The target is the reverse transcriptase zinc-binding domain-containing protein from Salix.

Target sequence: MHLCWFKFHIPRHAFILWLAIKGRLRTMDRMYDHEGPRICNLCSLEDETHEHLFFNCRFSHEVWAWLTSKHQTPWPNYRWPDLIQWGAVTYKSKSLFPSLVARLTLAASVYCIWMERNQRVFKATYRSARRTAEEAHEVLRTYLLGLNIPEAIQDNWFVP

Starting binder sequence: SKEEEEQRFDAIDLAKELIAYDGDDKEEALRLFIEFFRTFNPFMRKVTLEYARKQGKMNLVAVFKEVMQ

Folding the sequences together gives this model.
Amino acid sequence: MHLCWFKFHIPRHAFILWLAIKGRLRTMDRMYDHEGPRICNLCSLEDETHEHLFFNCRFSHEVWAWLTSKHQTPWPNYRWPDLIQWGAVTYKSKSLFPSLVARLTLAASVYCIWMERNQRVFKATYRSARRTAEEAHEVLRTYLLGLNIPEAIQDNWFVP
Amino acid sequence: SKEEEEQRFDAIDLAKELIAYDGDDKEEALRLFIEFFRTFNPFMRKVTLEYARKQGKMNLVAVFKEVMQ
Repeated sequence: MHLCWFKFHIPRHAFILWLAIKGRLRTMDRMYDHEGPRICNLCSLEDETHEHLFFNCRFSHEVWAWLTSKHQTPWPNYRWPDLIQWGAVTYKSKSLFPSLVARLTLAASVYCIWMERNQRVFKATYRSARRTAEEAHEVLRTYLLGLNIPEAIQDNWFVP
Repeated sequence: SKEEEEQRFDAIDLAKELIAYDGDDKEEALRLFIEFFRTFNPFMRKVTLEYARKQGKMNLVAVFKEVMQ
């Protein structure tokens, strides 16, 4: 599972991404004892399913698009299974900085979308797609700066 | 505090995902969660362990206690 586990992965992002790749996150459509509405709490427009959350929802697509653009990582506009297969082939190199950024971006996107979904469902607190994406970027920016990777510093990829 | 409430929510949410995991590779899921658990601060570890105990998951409690040593 090279998309999840690599030298500089963030463990909490990797765990949630691994569940997402296995299709095992507790989305509303997989909760057999859930009797309430199954409407996505991020967009309020469609039922929550795994493929809706990653990345067909208006909210989640905005987060994903902003982060991939900000980090200049060219993930294609594929459905989740094809996206994951494409990423696994494309970013199998562990030593290249663009591959590191692409993999970190995927994991951070999935994690922050899932966490915002849970915050809305269980704590009734709300952040916009833009704020969600900006906070995920700041986590990655701070993390990479702490590693002292020359390419991150020289390329200004994570300017605030 | 607000930071502690956010940490509590996060620890419980992630523990819920482990407990609810229904794939046939549950030992791999546990192993991966333990790598994450090793990165927790003491407060998050305590919350995680207490939640597992409240859910009656005493095998998980034993594993978490061993990791904390």

Every structure and binding outcome described here is computed, not measured.

## Phe9Leu

Phe9Leu, in the binder's first helix, is predicted to weaken binding relative to the starting design. Phe9 rests against target Asn118, Gln119, Phe122 and Lys123. The mutant cannot be placed reliably on the target, but leucine probably covers this patch less well than a broad, flat ring.

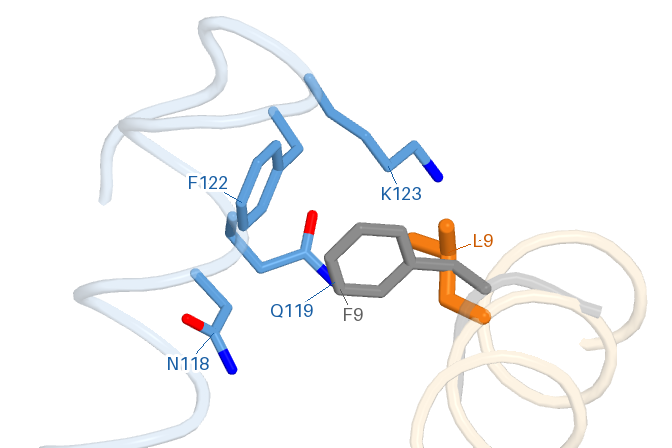
Phe9Leu overlaid on the starting pose, with the old side chain gray, the new one orange, and target Asn118, Gln119, Phe122 and Lys123 blue. These views use one predicted model apiece and draw its polar contacts as dashes; a bond that most other predictions lack is treated as absent in the text.

## Phe33Leu

In the second helix, Phe33Leu is predicted to bind far worse than the start. Binder Phe33 lies against target Phe15, a pairing of aromatic rings that leucine cannot reproduce. That loss is a plausible cause, although the mutant's own contacts are uncertain.

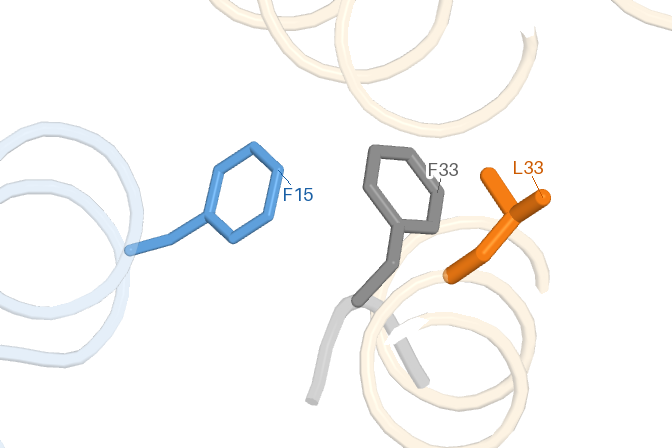
Phe33Leu beside target Phe15.

## Phe9Ser

Phe9Ser is predicted to destabilize the complex severely. No dependable binding arrangement emerges. Small, polar serine would leave most of the ring's space beside target Phe122 and Lys123 empty, which may be why it costs more than leucine.

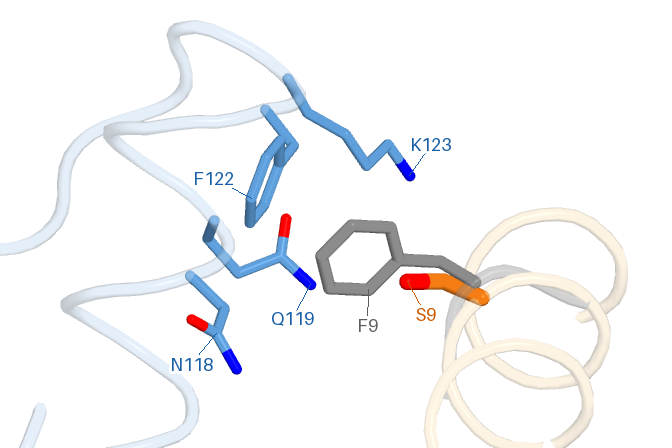
Phe9Ser overlaid on the starting pose, with target Asn118, Gln119, Phe122 and Lys123.

## Asp25Met

The loop mutation Asp25Met is predicted to diminish binding sharply. Binder Asp25 touches target Trp18 and forms a salt bridge with target Lys22. Where methionine would settle is unclear, but an uncharged side chain cannot keep that bridge.

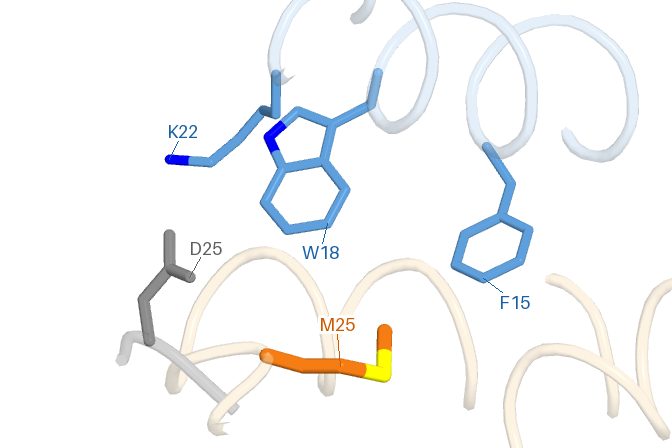
Asp25Met superimposed on the starting pose near target Phe15, Trp18 and Lys22.

## Phe9Gln

Much weaker binding is predicted for Phe9Gln. Glutamine could in principle hydrogen bond with target Asn118 or Gln119, yet the mutant has no well-defined placement. These polar neighbors seem to serve as a packing surface for the original ring.

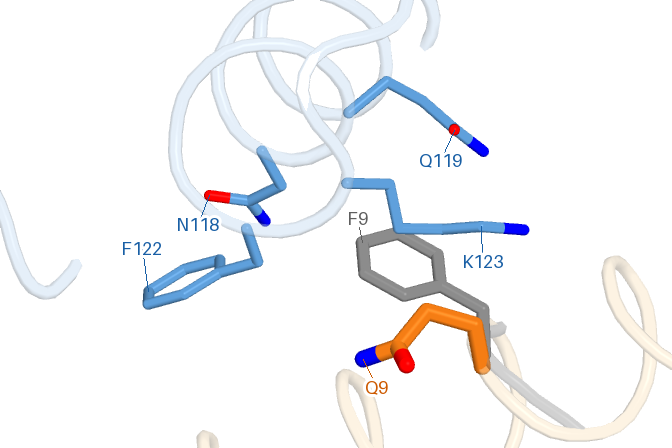
Phe9Gln overlaid on the starting pose, facing target Asn118, Gln119, Phe122 and Lys123.

## Asp25Ile

Asp25Ile is predicted to be strongly deleterious. Its contacts are unresolved, but like methionine it offers target Trp18 a hydrophobic partner while removing the charge that pairs with target Lys22. Together the two mutants suggest that added hydrophobicity cannot replace the salt bridge.

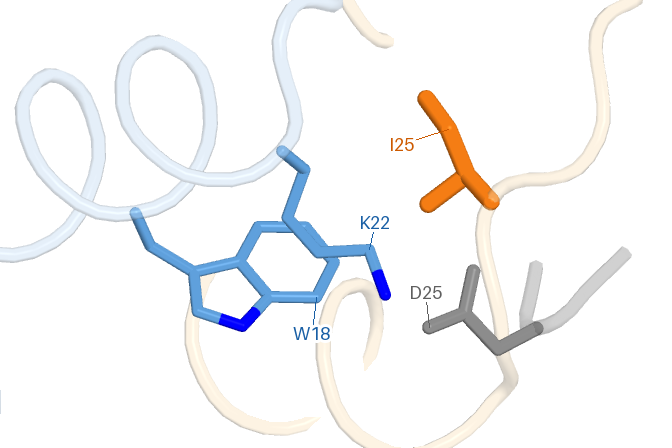
Asp25Ile laid over the starting pose beside target Trp18 and Lys22.

## Asp22Trp

Asp22Trp, in the same binder loop, is predicted to weaken binding greatly. Aspartate forms salt bridges with target Arg24 and Arg30. The mutant's position is uncertain, but a bulky, neutral indole would presumably deprive both arginines of their countercharge.

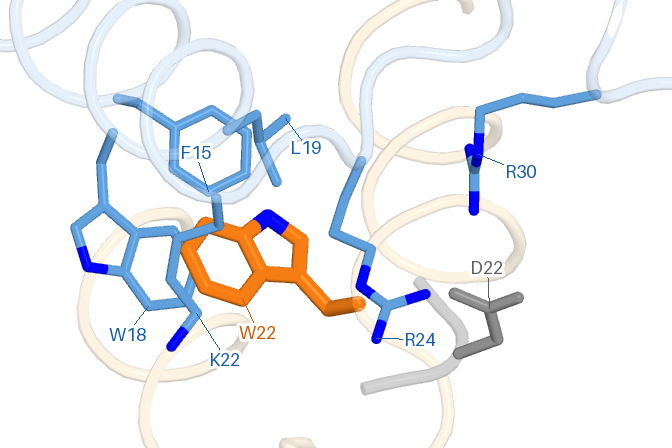
Asp22Trp overlaid on the starting pose, with target residues including Trp18, Lys22, Arg24 and Arg30.

## Glu17Phe

With Glu17Phe, the complex is predicted to be far less stable. Glu17, on the binder's first helix, lies against target Leu19 and Arg26. A rigid ring may suit this partly charged site less well than flexible glutamate, though there is no trustworthy mutant structure to confirm it.

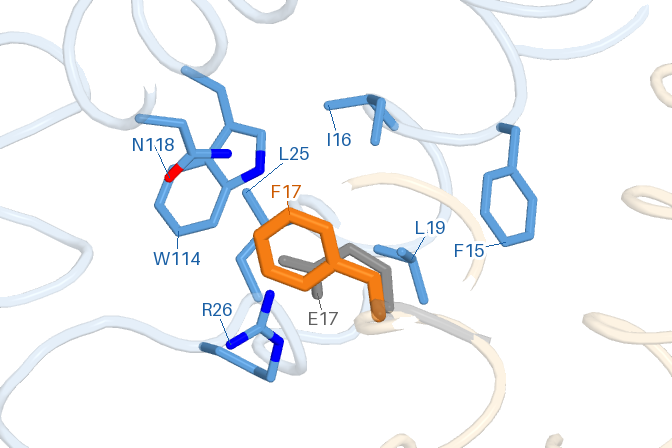
Glu17Phe superimposed on the starting pose, with target residues including Leu19, Leu25, Arg26 and Trp114.

## Glu28Ile

Glu28Ile is predicted to bind worse, so the starting sequence remains the working design. Glu28, on the second helix, leans on target Trp18. Isoleucine might look like a good partner for that ring, but the mutant cannot be positioned with confidence, and the contacts do not explain the loss.

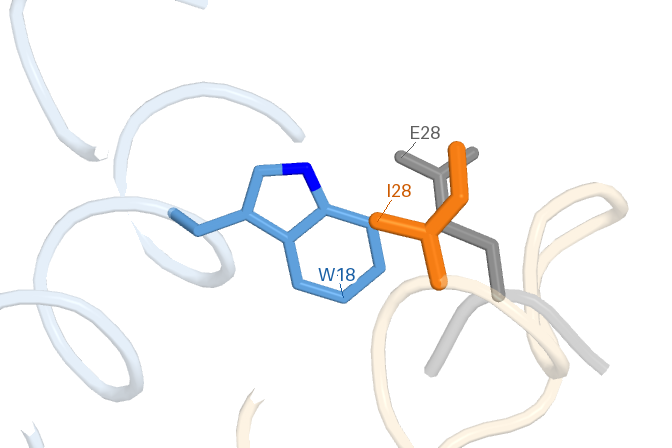
Glu28Ile next to target Trp18.

## Asp10Glu

Asp10Glu is predicted to strengthen binding greatly and becomes the working design. On the first helix, Asp10 only grazes target Met115 and Gln119. Glutamate forms a salt bridge with target Arg12 and a hydrogen bond with target Tyr111, so one extra methylene apparently brings the same charge within reach of suitable partners. Elsewhere, binder Tyr21 gains contact with target Lys22.

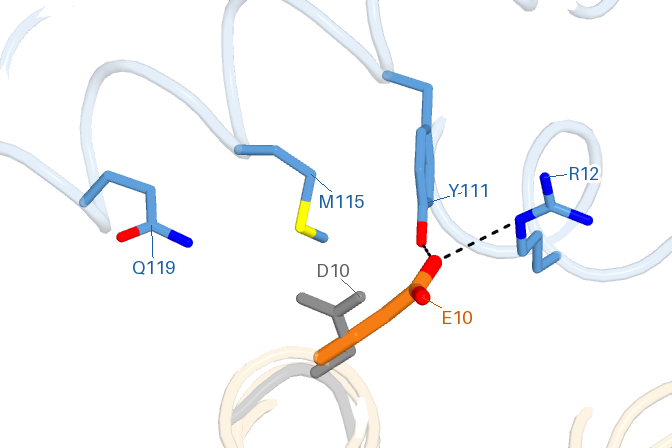
Asp10Glu among target Arg12, Tyr111, Met115 and Gln119.

## Phe9Gln with Glu10

In the new working design, Phe9Gln is again predicted to diminish binding sharply. Glutamine keeps contact with target Lys123 but gives up Asn118, Gln119 and Phe122. Binder Asp13 also loses its hydrogen bond to target Asn118, and binder Glu17 leaves target Arg26. This suggests that the ring helps seat the first helix, even with Glu10 present.

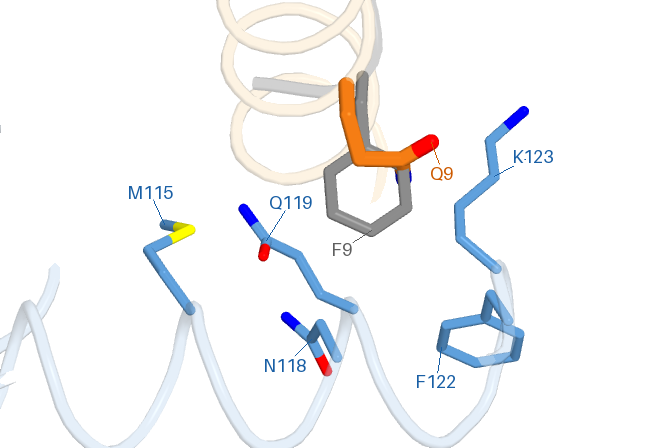
Phe9Gln with target Met115, Asn118, Gln119, Phe122 and Lys123.

## Phe9Tyr

Phe9Tyr is predicted to bind far worse than the working design. Tyrosine makes no consistent contact with the target, including the patch that phenylalanine covers. Binder Glu17 and Tyr21 also lose touch with target Arg26 and Lys22, respectively. An aromatic ring alone seems insufficient, perhaps because the added hydroxyl is hard to accommodate.

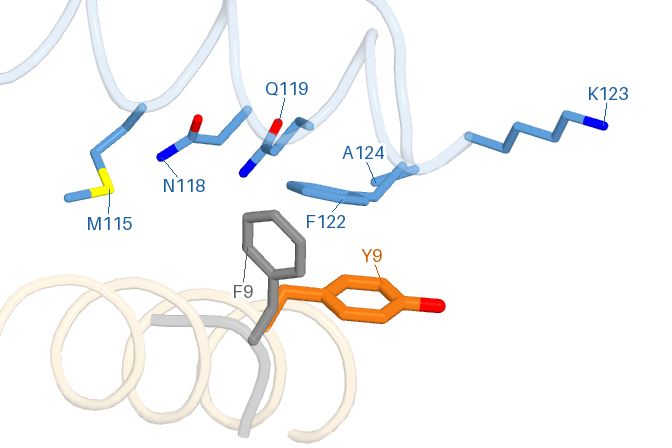
Phe9Tyr near target residues including Asn118, Gln119, Phe122, Lys123 and Ala124.

## Lys16Arg

The first-helix mutation Lys16Arg is predicted to boost binding and is carried forward with Glu10. Lysine merely brushes target Arg26 and Phe122, whereas arginine settles against Phe122. Its flat guanidinium group is well suited to an aromatic neighbor, which may outweigh the accompanying loss of contact between binder Glu17 and target Arg26.

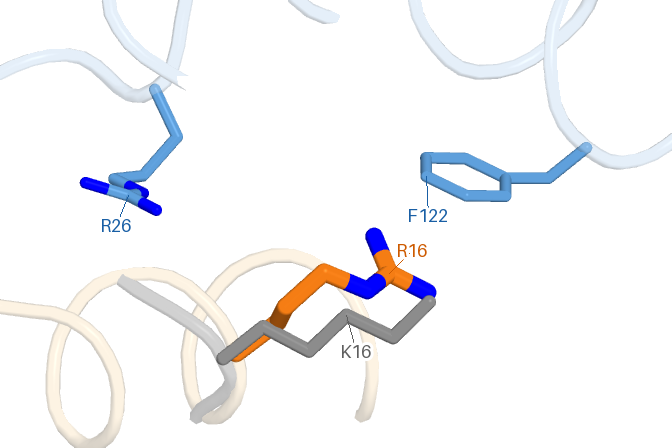
Lys16Arg beside target Arg26 and Phe122.

## Phe36Val

Phe36Val is predicted to stabilize the complex and joins the working design. From the second helix, valine touches the same target residues as phenylalanine: Pro11, Arg12 and Phe15. The gains lie elsewhere, as binder Phe9 and Glu10 now reach target Met115 and binder Thr39 meets target Pro11. The smaller side chain may let both helices sit more snugly.

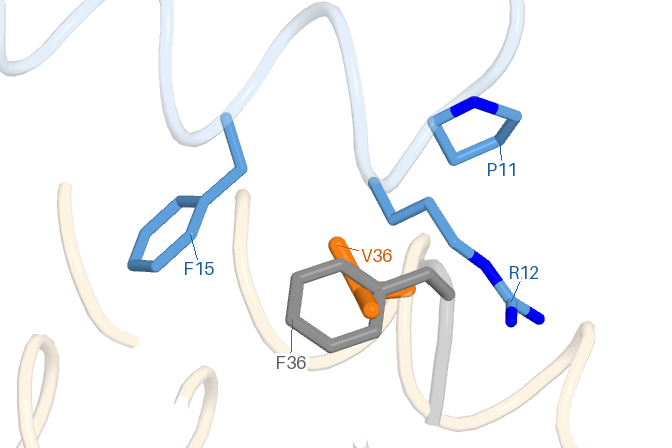
Phe36Val against target Pro11, Arg12 and Phe15.

## Arg16Glu

Arg16Glu is predicted to be roughly neutral, and Arg16 stays. Glutamate gives up target Phe122 and only skims target Arg26. Binder Glu17 regains contact with that arginine, while binder Phe9 and Glu10 lose target Met115. These changes may offset one another, and the tolerated charge reversal argues that position 16 need not be positive.

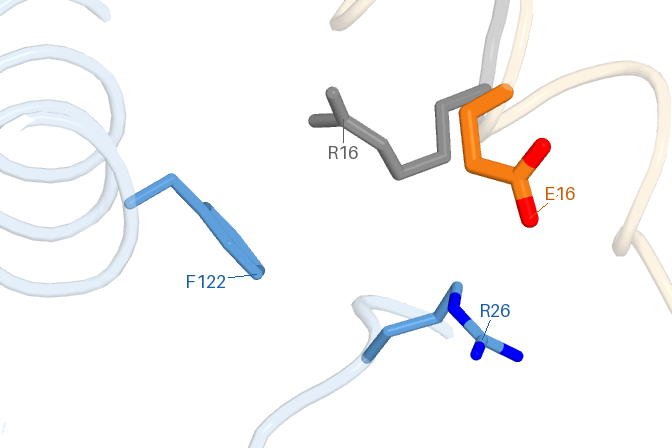
Arg16Glu near target Arg26 and Phe122.

## Glu17Phe with Glu10, Arg16 and Val36

Added to Asp10Glu/Lys16Arg/Phe36Val, Glu17Phe is again predicted to be strongly deleterious. The ring retains glutamate's contacts with target Leu19, Leu25 and Trp114 and adds Phe15 and Ile16. Target Arg12 also gains a backbone hydrogen bond with binder Thr39 and contact with binder Met44.

However, binder Phe9, Glu10 and Asp13 all lose contact with target Met115. The ring may lever the first helix out of position, so extra local packing need not mean a better interface.

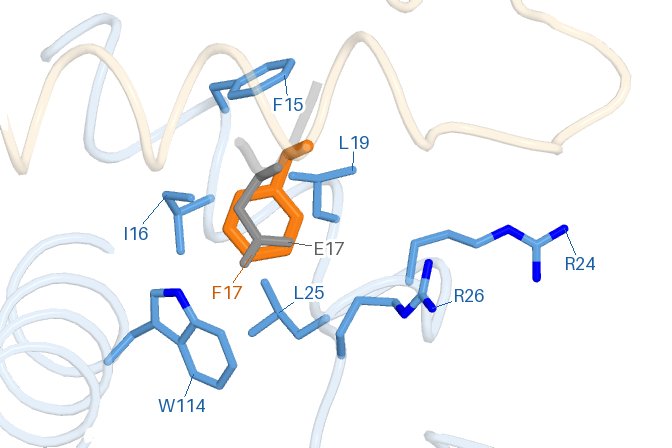
Glu17Phe among target residues including Phe15, Ile16, Leu19, Leu25 and Trp114.

## Lys54Glu

Lys54Glu is predicted to leave binding essentially unchanged and is not kept. Neither side chain at this third-helix position makes lasting contact with the target, which probably explains the indifference to charge.

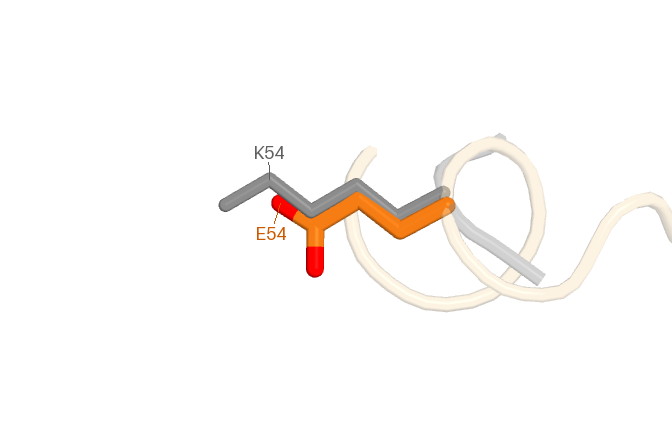
Lys54Glu, with no target residue close enough to draw.

## The overall best design

Asp10Glu/Lys16Arg/Phe36Val ranks highest. Its interface is modelled with confidence, and it is predicted to bind far better than the start.

Final binder sequence: SKEEEEQRFEAIDLARELIAYDGDDKEEALRLFIEVFRTFNPFMRKVTLEYARKQGKMNLVAVFKEVMQ

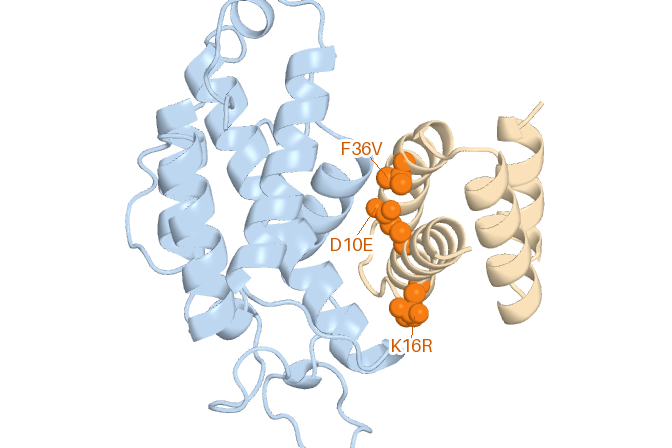
The final complex, with the target pale blue, the binder pale orange, and the side chains of Asp10Glu/Lys16Arg/Phe36Val as orange spheres.

## What the target wants from a binder

On the binder's first helix, the predictions favor phenylalanine at position 9 over leucine, serine, glutamine and even tyrosine. They favor glutamate at 10, long enough to reach target Arg12 and Tyr111, and glutamate over bulky phenylalanine at 17. Position 16 is more permissive: arginine ranks above lysine, but glutamate does about as well as arginine.

In the loop, the predictions favor aspartates at 22 and 25, opposite target Arg24, Arg30 and Lys22. On the second helix, they favor Glu28 against target Trp18, aromatic Phe33 against target Phe15, and compact valine at 36. Binder Asp13, Tyr21 and Leu32 also line the modelled interface, though alternatives there are untested.

The main thing to avoid is trading the acidic residues at 17, 22, 25 or 28 for hydrophobic ones. Every such swap tried is predicted to weaken binding, even beside the target's aromatic rings.